# A minibinder on a formyltransferase surface

The binder covers a patch of loops and helical segments on a formyltransferase family protein from Pseudomonadota. It is a 63-residue minibinder that faces the target mainly with its first two helices.

Target sequence: MNVLLLGYEPHETRIAAELQKQGCNLEHSSAPVGNIQADLAVSFGYRHIIRPQILDSASCPVVNLHISYLPYNRGAHPNFWSFYDGTPSGVSIHLIDQGIDTGPILHQRKLTFNPTNMTFSQTYQQLLNEVQQLFIDNIESILSKNWQLHDQAASGTVHYLADLPSDFSGWDSNIAAEIQRLKSNRGSIL

Starting binder sequence: SEEEKEELREELIEEAVKKFQSIEQPEIEDLIEYLKDLFEENGLEYNFDSEEAEELRKRLSRI

This is the structural model for those sequences.
Amino acid sequence: MNVLLLGYEPHETRIAAELQKQGCNLEHSSAPVGNIQADLAVSFGYRHIIRPQILDSASCPVVNLHISYLPYNRGAHPNFWSFYDGTPSGVSIHLIDQGIDTGPILHQRKLTFNPTNMTFSQTYQQLLNEVQQLFIDNIESILSKNWQLHDQAASGTVHYLADLPSDFSGWDSNIAAEIQRLKSNRGSIL
Amino acid sequence: SEEEKEELREELIEEAVKKFQSIEQPEIEDLIEYLKDLFEENGLEYNFDSEEAEELRKRLSRI
């Protein structure tokens, strides 16, 4: 099976090594792609939008590893917005479509954090580890395309890079304290 | 109608700009190629001259 990896370099994650253990032949790109010709494509940390004609003409599905509990926190900074909005935290593996993280879901895992005792950096790292573990736990079904797809509800949330508060103190901040500070500065709550 | 086409063009541009603002360091050339695909799929004529490209660049960099 030929697998195209889009995003993080093969040595930066567990994904490439686990696919090789399954006997996959791997290609990788962190740059924009002009076509998708493989048995499966896996996107994790990919910083480019796949053009509509390239997605439509792709020879295979494209799965994405996303660090939110979809349909919540599509788009940018899902680790921040789950706490700011009070929506569920978790990880999702879904098909890429033309929307922003809107494609059908293959697998999900909800996570619960203690925001009074954790920083955004700590929860971010746990989410990255968990979405990789979710992929690895389901690698055989993903590769065989033995999927149960679940369409996403229309009622989710989405955020863009510009939505991040300009006075955000940074990812090493305590989550509960920083969320309260940001909301107090905006008159939303205490 | 031509009014309906113009409204659709603006809607597609607005949606594409939002999509590109969902990733880090979006590039104007990628957005233009994306929009060309969208316009073609919707039967819309397109010509992204230098003035329109500059306006798109401003929209992308807005925070």

All structures and effects described here come from computer prediction, not measurement. Each variant is compared with the parent sequence, the best design up to that point. Replacements are always in the binder.

## The first two helices

Q: What happens with K18F, K19A and E40Q together?

A: K18 rests on target Y160, and E40 hydrogen-bonds to target Q53. K19 lies against the target's I49 and I100 and hydrogen-bonds to the backbone of Q98 and G99. Predicted binding is greatly reduced, and no reliable binding arrangement emerges. Alanine cannot reproduce lysine's reach or side-chain hydrogen bonds, a plausible cause, though the three replacements are not separated.

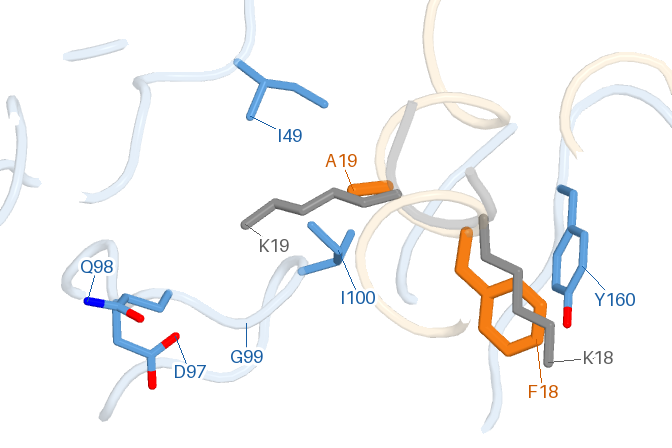
K19A and K18F near target I49, Q98, G99, I100 and Y160, with old side chains gray, new ones orange and target residues blue. These views use one predicted model apiece and draw its polar contacts as dashes; the text counts only contacts that most of the models share.

Q: What does D30E do in helix 2?

A: D30 only grazes target P32 and H48. The variant comes out far ahead in the prediction and becomes the parent sequence. E30 lies against H48 and hydrogen-bonds to it. The extra methylene probably brings the same acidic group within reach of the histidine ring.

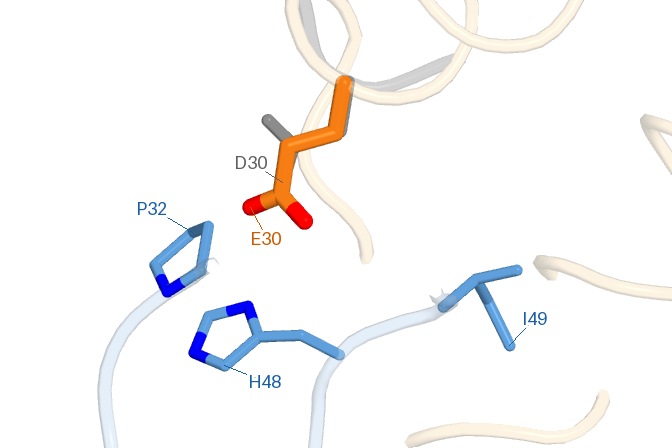
D30E beside target P32, H48 and I49.

Q: How does I28L fare?

A: I28 has no lasting contact with the target. Predicted binding is essentially unchanged, and the parent sequence stays. L28 also makes no lasting contact, so this exchange of similar hydrophobic residues apparently matters little to the interface.

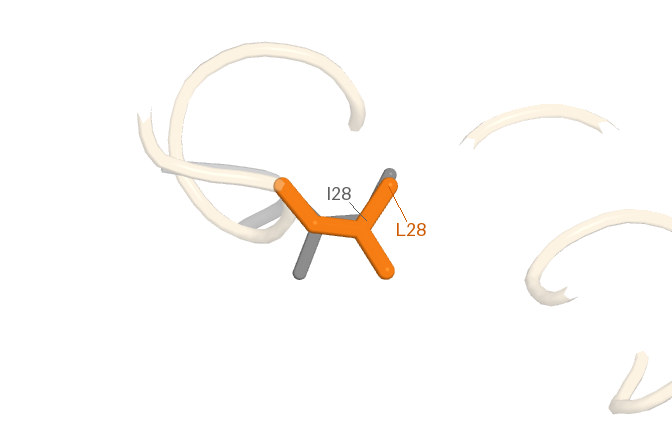
I28L, with no target residue close enough to be drawn.

Q: What is the effect of Y34Q?

A: Y34 sits against target I49 and P52. The replacement is computed to be strongly unfavorable, and the binder cannot be placed with confidence. Glutamine likely lacks the broad ring face needed to cover these nonpolar side chains.

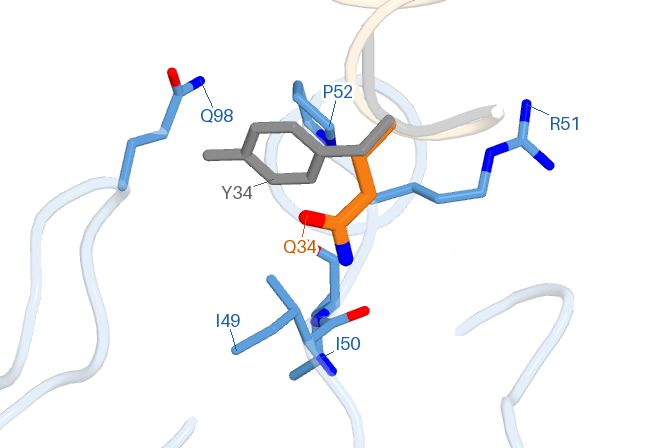
Y34Q laid onto the earlier design's pose, near target I49, R51 and P52.

## Contacts around target Y160 and R51

Q: What follows from combining K18V, S22N and R62K?

A: K18 touches target Y160, S22 touches target I100, and R62 has no stable partner on the target. The modelled interface deteriorates sharply. V18 still meets Y160, and K62 stays out of contact. N22 trades I100 for Y160 and a hydrogen bond to the backbone of target L161, while binder Q21 loses its backbone-to-backbone bond with L161. The new bond may come at the expense of the old, but no single replacement can be blamed.

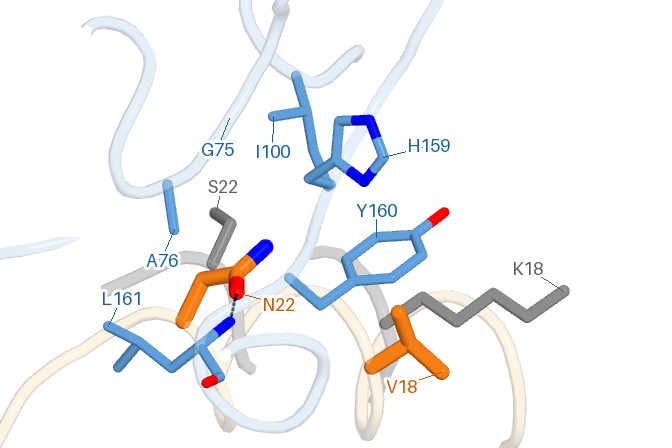
S22N and K18V near target I100, Y160 and L161.

Q: How does the charge reversal E33K play out?

A: E33 lies alongside target R51. The variant comes out behind in the prediction and is dropped. K33 keeps that contact, so the contacts alone do not explain the loss. A positive charge beside arginine may carry some cost.

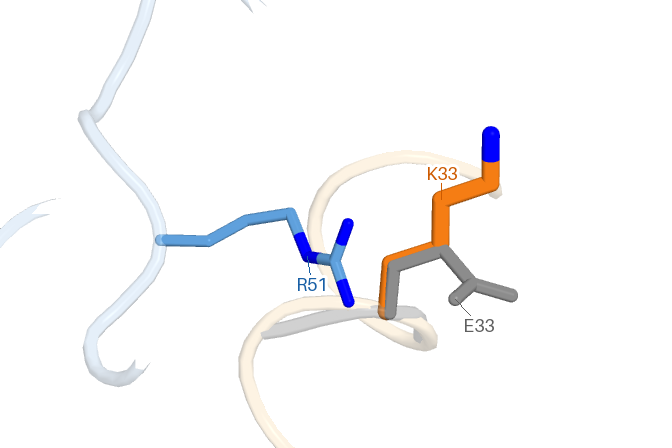
E33K beside target R51.

Q: What about Y34R?

A: The tyrosine being replaced covers target I49 and P52. Predicted binding falls steeply, with no dependable placement of the binder. Arginine is large, but it probably offers a poorer packing surface than the ring, and it brings positive charge near target R51.

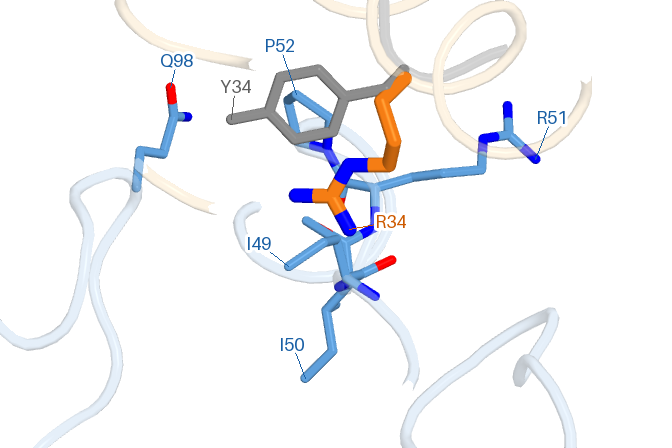
Y34R laid onto the earlier design's pose, near target I49, R51 and P52.

Q: How do Q21N, Y34H and I63L perform together?

A: Q21 touches target Y160 and makes a backbone hydrogen bond with target L161. Y34 contacts target I49 and P52, and I63 meets target A162. The set is predicted to weaken binding severely, leaving the arrangement of the complex uncertain. Histidine's smaller, more polar ring is a suspect, given the other results at position 34, but its effect is not isolated.

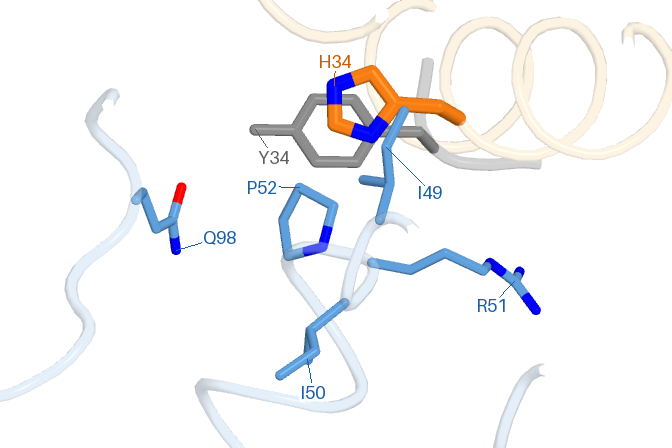
Y34H near target I49, R51 and P52.

Q: What does S22T change?

A: S22 touches target I100 at the end of helix 1. Predicted binding is improved, and T22 is carried forward. It keeps I100 and also reaches target G75 and Y160, while binder I23 shifts its contact from target H48 to R47. Threonine's added methyl group probably fills space between the target's loops while retaining the hydroxyl.

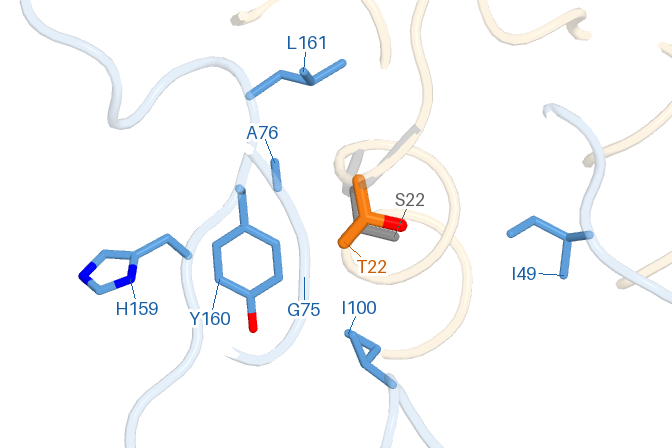
S22T among target G75, I100 and Y160.

## The target stretch from R47 to D56

Q: How does Y34Q behave with T22 in place?

A: In this parent sequence, Y34 contacts target I49, R51 and P52. The variant lands far behind in the prediction. Q34 retains only I49, and binder K19 loses its hydrogen bond to the backbone of target G99. This suggests that the ring both covers its own patch and helps seat helix 1.

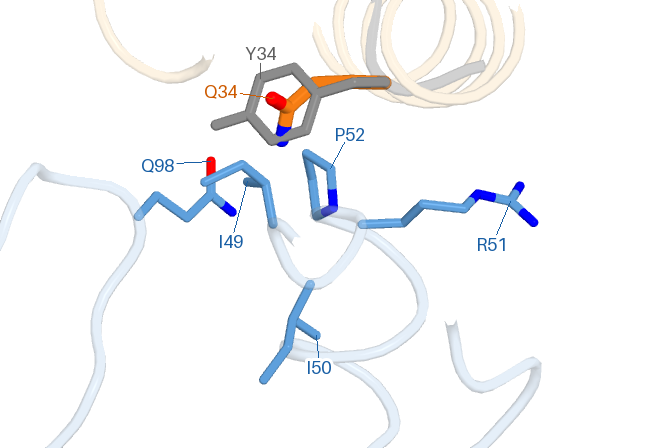
Y34Q near target I49, R51 and P52.

Q: What comes of I23M?

A: I23, in the loop after helix 1, nestles against target R47 and I49. The modelled interface deteriorates greatly. M23 keeps both partners and adds target H48, so the contacts do not account for the result. Branched isoleucine may hold the loop in shape better than flexible methionine.

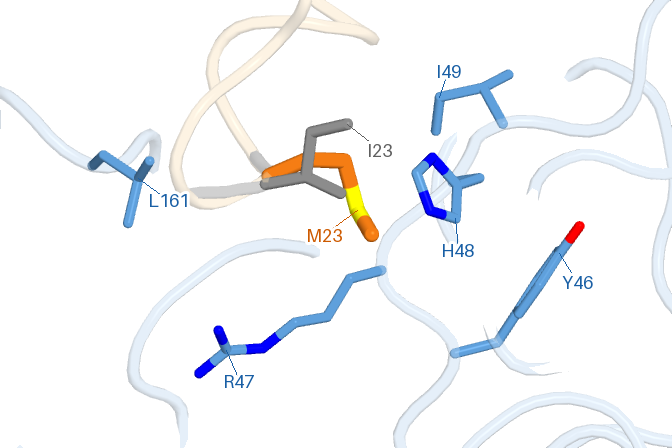
I23M beside target R47, H48 and I49.

Q: What is the result of E40T?

A: E40 hydrogen-bonds to target Q53. The prediction shows about the same binding, and the replacement is not kept. The shorter T40 only brushes Q53, which suggests that this hydrogen bond contributes little.

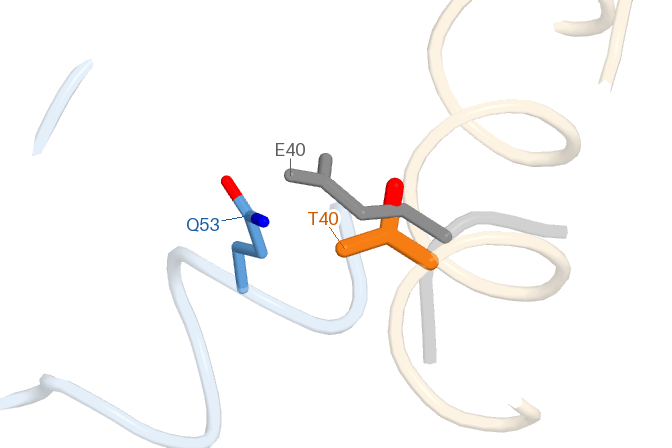
E40T beside target Q53.

Q: What does E33K do in the parent sequence carrying T22?

A: E33 still lies against target R51. Predicted binding is about unchanged, and E33 stays. K33 again keeps the contact. Any charge penalty here therefore seems to depend on the rest of the design, and lysine brings no predicted gain in either setting.

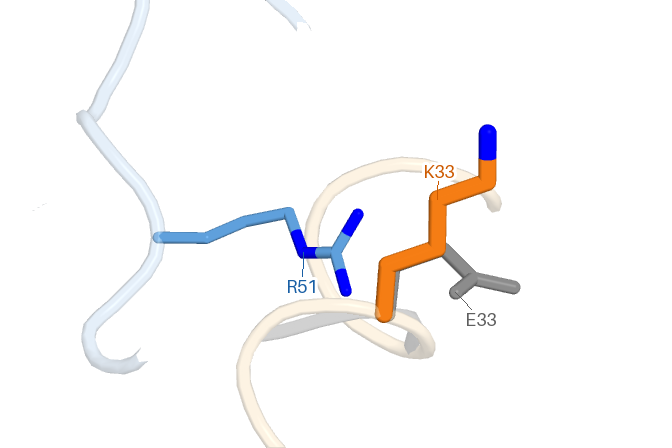
E33K next to target R51.

Q: What happens when E30Y, Y34I and E41N are combined?

A: E30 hydrogen-bonds to target H48, Y34 covers target I49, R51 and P52, and E41 sits near the like-charged target D56. The combination is computed to be very unfavorable and yields no trustworthy binding arrangement. It removes both the acid facing H48 and the ring at position 34, and either loss could be responsible. The effect of N41 cannot be read separately.

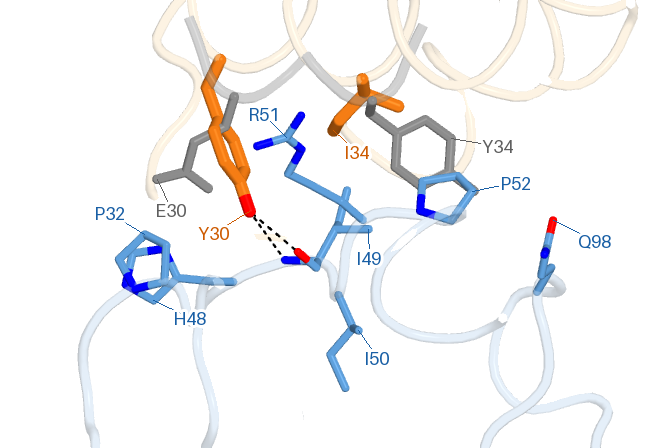
Y34I and E30Y near target P32, H48, I49, R51 and P52.

Q: How does the combination of E41Q, F48I and S50E fare?

A: E41 holds a negative charge close to target D56, while binder F48 and S50 have no persistent target contact. The variant is predicted to strengthen binding, and all three replacements are kept. Q41 hydrogen-bonds to target D56 and Q98, whereas I48 and E50 remain out of contact. Binder L38 loses its contact with target P52, and E40 its bond to target Q53. Exchanging a repelling acid for an amide that can donate hydrogen bonds is the likeliest explanation, although no variant tests it alone.

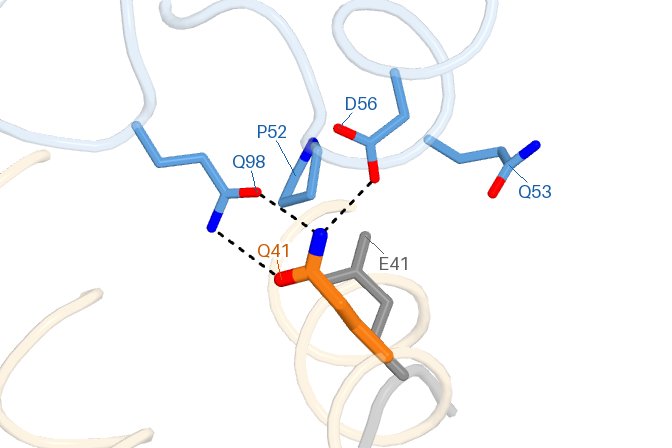
E41Q near target P52, Q53, D56 and Q98.

## The whole interface

The best design carries S22T, D30E, E41Q, F48I and S50E. It comes out far ahead of the starting binder in the prediction, and its interface is modelled with confidence.

Final binder sequence: SEEEKEELREELIEEAVKKFQTIEQPEIEELIEYLKDLFEQNGLEYNIDEEEAEELRKRLSRI

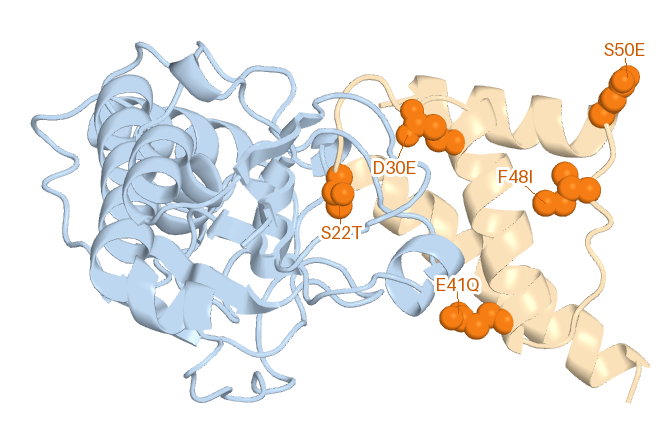
The final complex, with the target pale blue, the binder pale orange and side chains that differ from the start as orange spheres.

The predictions favor a binder that surrounds target I49, here with K19, F20, I23 and Y34. Tyrosine at position 34 and isoleucine at 23 are preferred to the alternatives tried. Threonine suits position 22, among target G75, I100 and Y160, and glutamate at 30 has the reach to bond with target H48. A neutral amide at 41 appears to suit target D56, though that evidence comes from a combined variant.

The final model also retains hydrogen bonds from binder K19 and Q21 to the target's backbone, and salt bridges from binder E24 and D37 to target R47 and R51, respectively. None of these is tested on its own. Positions 28 and 40 tolerate the single replacements tried there.

The predictions argue against giving up the tyrosine at 34 or placing methionine at 23, and they offer no reason to put lysine at 33. They also suggest avoiding an acid beside target D56 and replacements that disturb the hydrogen bonds to the target's backbone.